The starting design is a helical minibinder of 75 residues: QSPEELLEEIFRQYSYLREEEVDYKAIYELARRNREAFIQFFENKAKKASHPVLAEYYKGKAEENFEFLKEKAAQ

Its target is a bacterial biotin carboxyl carrier protein of acetyl-CoA carboxylase: MTSAPTEAPAQAARATTQPTSETSSGADEAGIAYVKSPMVGTFYRSPSPENPSFVDVNAKVEEKTVVCIIEAMKIMNEIQAETKGTIVEVLVENGQPVEYGQRLFKVKLT

The two are predicted to dock like this:
Amino acid sequence: MTSAPTEAPAQAARATTQPTSETSSGADEAGIAYVKSPMVGTFYRSPSPENPSFVDVNAKVEEKTVVCIIEAMKIMNEIQAETKGTIVEVLVENGQPVEYGQRLFKVKLT
Amino acid sequence: QSPEELLEEIFRQYSYLREEEVDYKAIYELARRNREAFIQFFENKAKKASHPVLAEYYKGKAEENFEFLKEKAAQ
């Protein structure tokens, strides 16, 4: 039973199964952009567990709007949206590891 | 290049790596040899923080991160 796929460590398989990587968005859907992680680390939606998330679905964002944190080596890196639009989907769960270039948020551009 | 800029570049260079690939001995030695700049780096992070909780997070983090790097370098 493969209830917890661990193929992530097999990066060659990722390249094989994702040559068109993010196909649902790689087609440059009109009016859609993604906020992508600029680094490897741990994804957090808020500055601390006791604070509300920086953004949630339907939040409006601007280029300098902080949308999440990627923590690496005890540094809390604030990630800005770098685009204007509305968050339509949060693609990563709080506390999960992310890789460089991984899509974090789907944004409908305005 | 200022010591702060050097530390920014080093942390950036390692940001693409998984934890087990990071050369913690090299980062620790750089931080140890540049302790004042290491402290200033975290103070600047506090100043630039967009949220008060993050600014508060960085208080004492230079010391905490230094000990973290020391422990990692010893493994």

All structures and binding changes described here come from computation, and none has been observed experimentally.

The binder sits around the target's Met73 to Met76 stretch. From its first helix, Phe11 and Tyr14 rest against target Met73, while Phe11 and the third helix's Phe41 meet Ile75. Ser15 touches target Met39 and forms a backbone hydrogen bond with Val40, Tyr16 lies against Tyr100, and Arg18 makes a salt bridge with Glu99.

On the binder's fourth helix, Asn65, Tyr57 and Tyr58 hydrogen bond to the backbone of target Met73, Lys74 and Met76, respectively, and Phe68 leans on Lys74. Leu54 sits among target Pro47, Ile69, Met76 and Glu78. Nearby, binder His51 and Val53 also touch Pro47, and Ser50 hydrogen bonds to Glu78.

Once K61I is introduced, the design becomes a tighter binder in the prediction. Neither lysine nor isoleucine at this fourth-helix position keeps a lasting contact with the target. Along the same helix, however, Glu64 gains a salt bridge to target Lys74 and Phe68 reaches Met73. The effect is probably indirect, perhaps a better-seated helix. This variant becomes the reference.

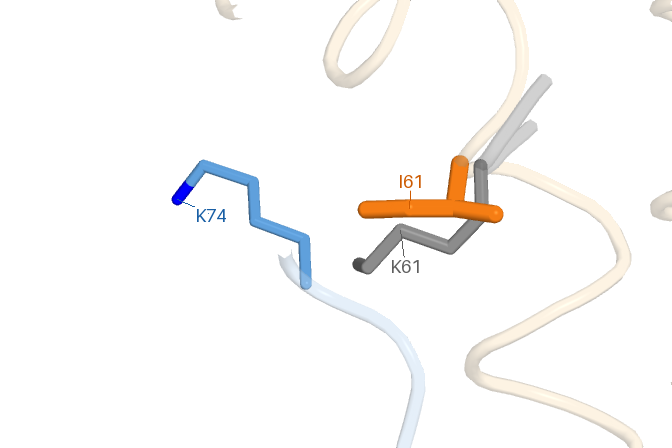
K61I near target Lys74, with the old side chain in gray, the new one in orange and target residues in blue. Dashes in these pictures mark polar contacts in a single prediction; only those that persist from model to model count as bonds in the text.

Under S15A, predicted affinity goes down sharply. Alanine keeps the first helix's contact with target Met39 and the backbone bond to Val40. Elsewhere, binder Ile27, Phe42 and Asn65 pick up contacts, while those just gained by Glu64 and Phe68 disappear. The serine hydroxyl may help hold the local geometry, though it has no evident partner on the target.

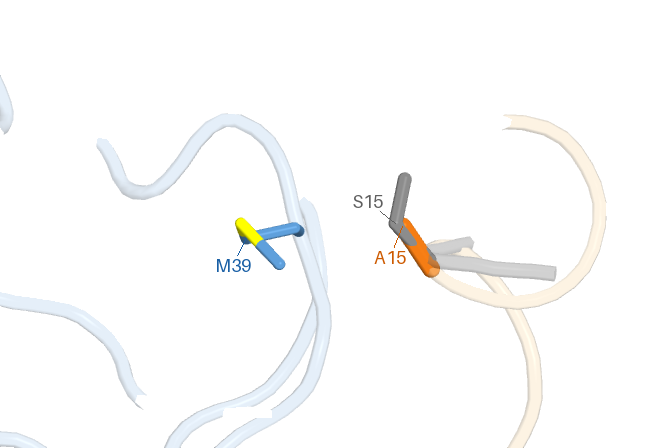
S15A shown with target Met39.

On the matter of R18P, modelled binding improves. This loop position gives up its salt bridge with target Glu99, and proline only grazes Val40, while binder Lys45 gains contact with Ile75. An exposed salt bridge is often worth little, and proline may stiffen the loop in a useful shape. The reference now carries K61I and R18P.

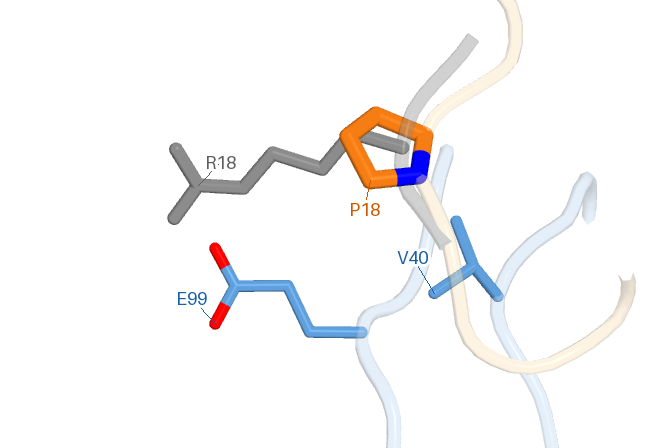
R18P shown with target Val40 and Glu99.

I27S is worth a look, because it is predicted to impair binding severely. Ile27, in the second helix, only brushes target Met73. With serine there, the binder's placement becomes too uncertain to read contacts from. One possibility is that the hydrophobic isoleucine mainly supports the binder's own fold.

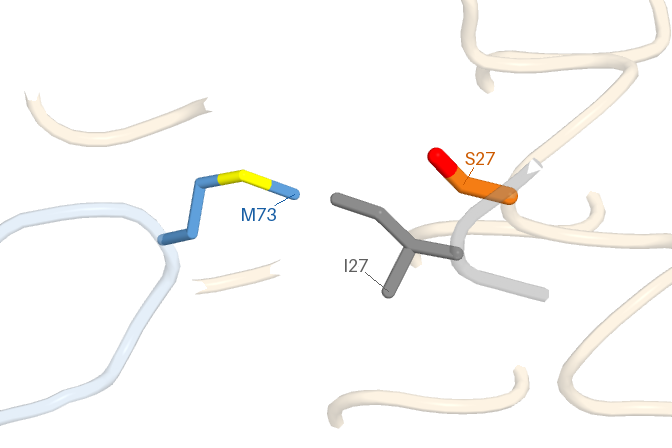
I27S shown with target Met73.

Against the target, S15A on the current reference makes for a much worse predicted binder. Alanine again preserves the Met39 contact and the backbone bond to target Val40, and this time binder Lys45 leaves Ile75. A large penalty in both backgrounds points to the serine side chain itself, although the contacts do not show why.

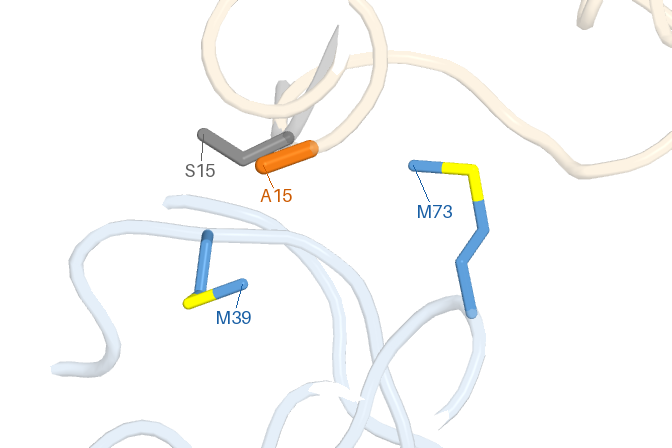
S15A shown with target Met39 and Met73.

Against the reference, the I27P variant loses heavily on computed affinity. The faint touch on target Met73 goes, as does binder Lys45's contact with Ile75. Proline lacks the amide hydrogen a helix needs and may distort this one. Together with the serine result, this suggests a structural role for Ile27.

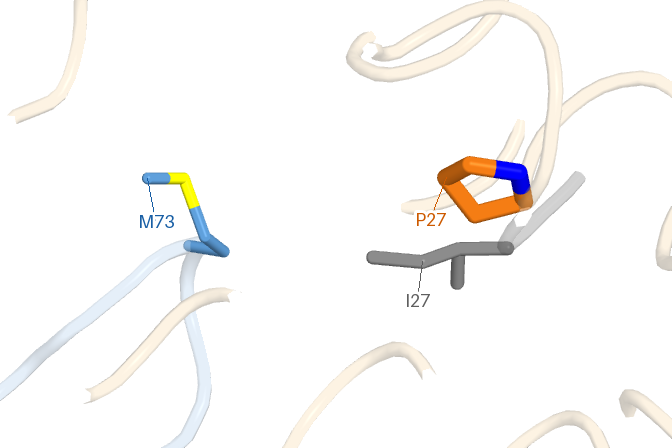
I27P shown with target Met73.

Once L54F is introduced, the binder is expected to be much weaker. Phenylalanine meets the same target residues as leucine: Pro47, Ile69, Met76 and Glu78. Farther away, binder Asn65 gains contact with Lys74, but Tyr24 and Phe68 lose Met73, and Lys45 loses Ile75. The rigid ring may fit poorly in a site that suits leucine.

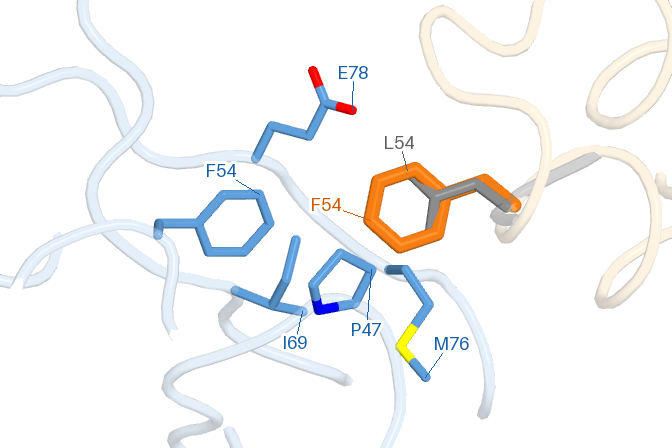
L54F, with the old binder laid onto the new pose, among target Pro47, Ile69, Met76, Glu78 and the target's own Phe54.

Under Y14R, modelled affinity drops steeply. Arginine still reaches target Met73 from the first helix, and binder Phe42 gains contact with Ile75. Methionine pairs well with aromatic rings, so a flexible, charged side chain is plausibly a poorer cover for it even when contact remains.

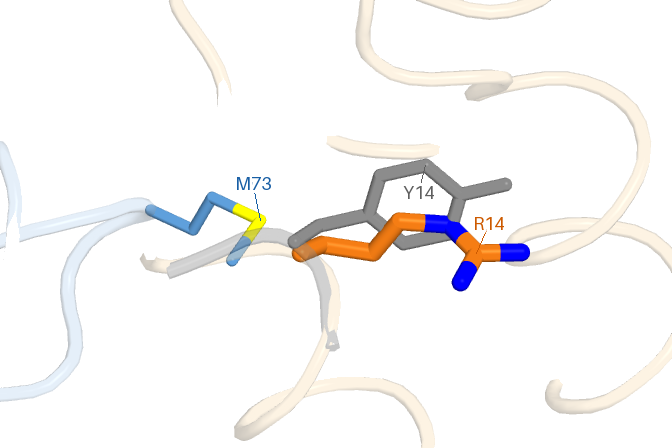
Y14R shown with target Met73.

On the matter of Y16K, predicted binding improves. Lysine lies against target Tyr100 from the first helix, as tyrosine did, and binder Phe42 gains contact with Ile75. Lysine can lay its carbon chain along an aromatic ring, or the site may simply do better with less bulk. Y16K joins K61I and R18P in the reference.

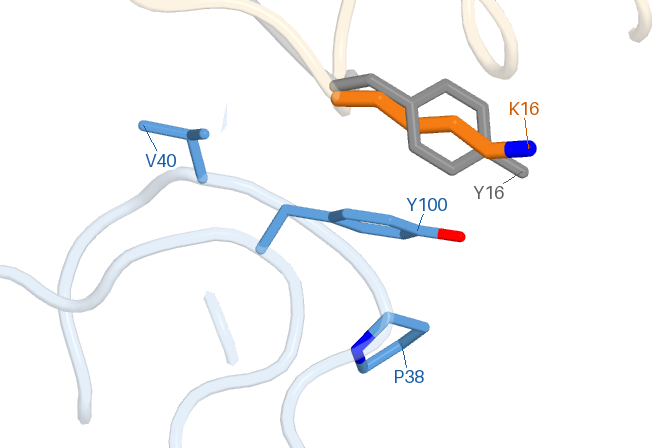
Y16K shown with target Pro38, Val40 and Tyr100.

S15Y deserves a look, because it impairs computed binding. In this reference, Ser15 engages the target only through its backbone bond to Val40. Tyrosine keeps that bond, reaches Met39, Ala72 and Met73, and hydrogen bonds to Asn77. Binder Tyr57 and Asn65 also gain contacts, but Tyr24 loses Met73, and Phe41 and Lys45 lose Ile75. The large ring appears to make room for itself at the expense of existing packing.

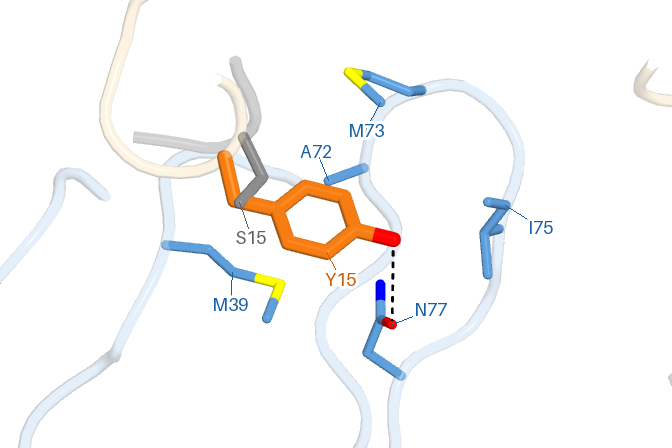
S15Y shown with target Met39, Ala72, Met73, Ile75 and Asn77.

Against the target, Y58W makes for a far worse binder in the model. Tyr58 hydrogen bonds from the fourth helix to the backbone of target Met76, whereas tryptophan merely rests against Ile75 and Met76. Binder Phe42 and Lys45 also lose Ile75, and Leu54 loses Met76. The missing hydroxyl and the added bulk probably both contribute.

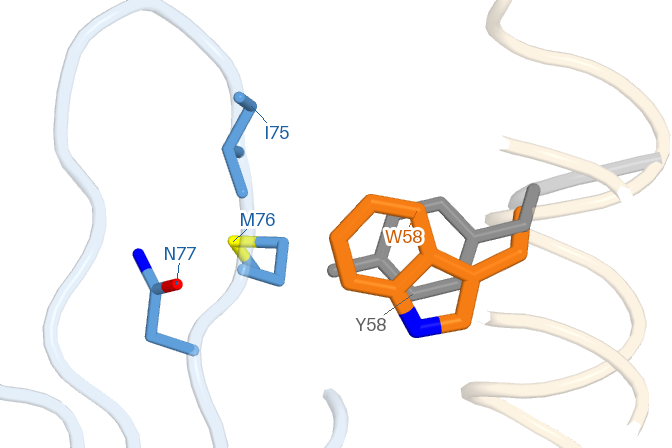
Y58W shown with target Ile75, Met76 and Asn77.

Against the reference, the S15P variant loses on predicted affinity by a wide margin. Proline retains the backbone bond to target Val40 and adds contacts with Met39, Ala72 and Met73, while binder Tyr24 loses Met73 and Lys45 loses Ile75. Since alanine, tyrosine and proline all fall short, the position seems to need a side chain that is both small and polar.

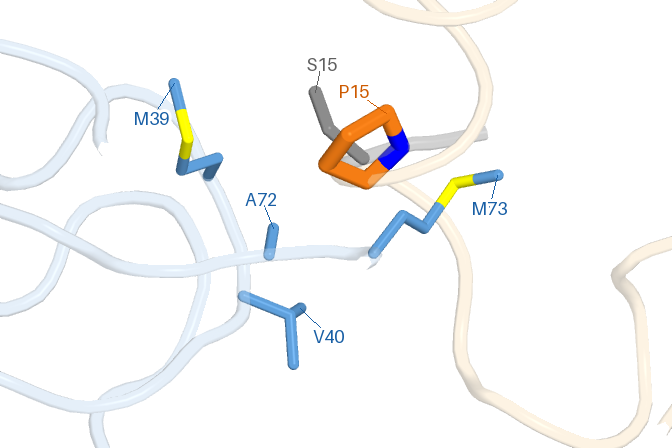
S15P shown with target Met39, Val40, Ala72 and Met73.

Once L54F is introduced into the present reference, the predicted binding is again far weaker. Contacts with target Pro47, Ile69, Met76 and Glu78 persist, and this time nothing shifts elsewhere. The contacts leave the penalty unexplained, but its recurrence suggests a poor local fit for the ring.

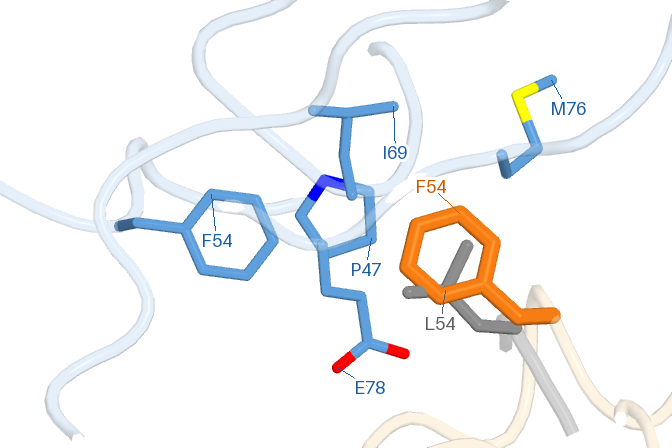
L54F shown with target Pro47, Ile69, Met76, Glu78 and the target's own Phe54.

Under K16T, computed affinity holds about steady. Threonine touches target Tyr100 just as lysine does, so neither length nor positive charge seems essential. The earlier gain at this position may owe more to removing tyrosine than to adding lysine. The reference keeps Lys16.

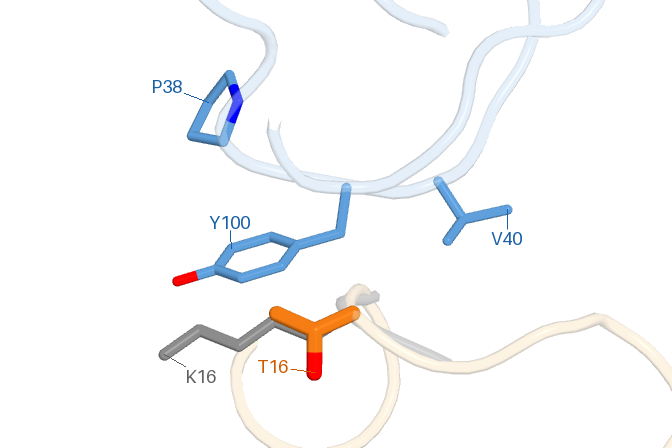
K16T shown with target Pro38, Val40 and Tyr100.

On the matter of P18Y, modelled binding suffers. Tyrosine replaces proline's light touch on target Val40 with a hydrogen bond and close contact to Glu99. Both arginine and tyrosine engage Glu99 and both trail proline, which supports the idea that loop shape matters more here than reaching that glutamate.

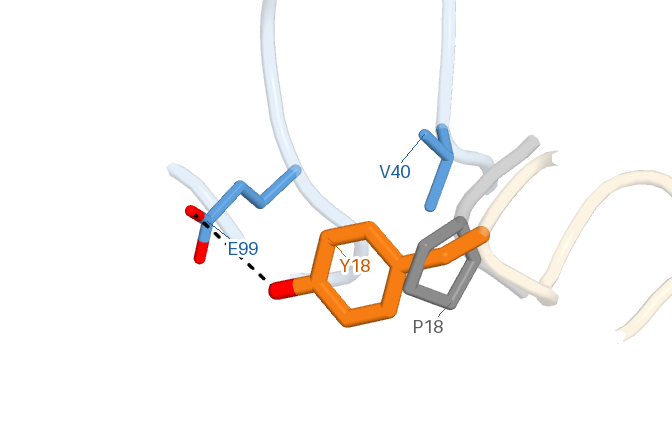
P18Y shown with target Val40 and Glu99.

F42W merits a look, because it greatly impairs predicted binding. Either ring meets target Ile75 from the third helix, and no other contact changes, so the contacts offer no explanation. The larger indole may crowd the neighboring binder side chains around Ile75.

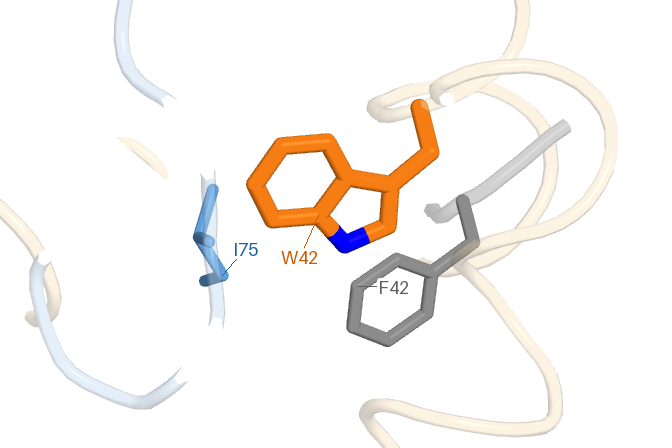
F42W shown with target Ile75.

Against the target, F11R makes for a much poorer binder in the prediction. Phe11, in the first helix, spans target Met73 and Ile75. Arginine keeps only Ile75, and binder Lys45 loses its contact there. The change trades a nonpolar ring for a charge beside greasy side chains, which is likely costly.

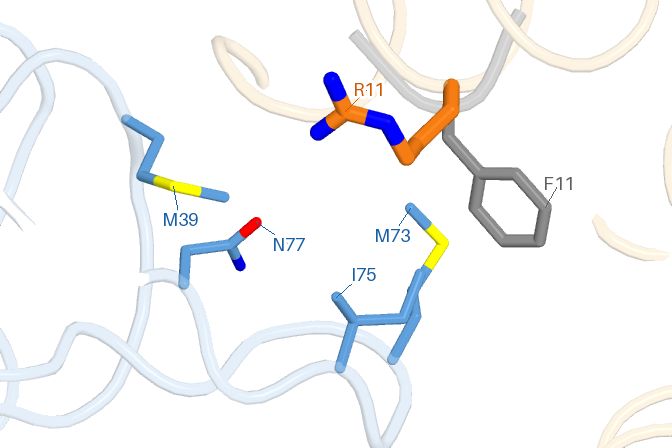
F11R shown with target Met39, Met73, Ile75 and Asn77.

The best design overall carries Y16K, R18P and K61I. It is predicted to bind far better than the start, and its modelled interface is confident.

Final sequence: QSPEELLEEIFRQYSKLPEEEVDYKAIYELARRNREAFIQFFENKAKKASHPVLAEYYKGIAEENFEFLKEKAAQ

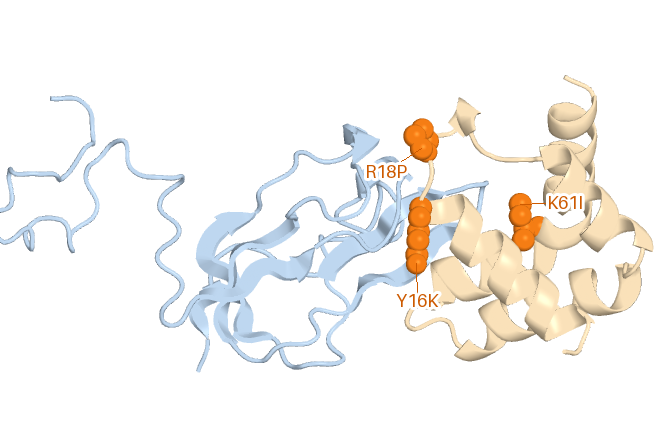
The whole final complex, with the target in pale blue, the binder in pale orange and side chains that differ from the start as orange spheres.

The predictions favor a binder that covers target Met73 and Ile75 with closely fitted, mostly aromatic side chains. Binder Phe11 spans both, Tyr24 and Phe68 meet Met73, and Phe41, Phe42 and Lys45 surround Ile75. Tyr57, Tyr58 and Asn65 supply hydrogen bonds to the target backbone, and Ser50 to Glu78. Binder position 54 prefers leucine to phenylalanine in the patch by target Pro47, Ile69 and Met76, and position 15 prefers a small, polar serine beside Val40.

Toward the edges, the predictions favor lysine or threonine over tyrosine at binder position 16, proline in the loop at 18, and isoleucine over lysine at 61. Tyr14 and Ile27 are worth keeping despite little direct contact in the final model. The predictions disfavor arginine at 11 or 14, larger rings at 42, 54 or 58, and giving up Pro18 to reach target Glu99. Added contacts alone are a poor guide here, since the predicted gains come at positions that touch the target only at its rim, or not at all.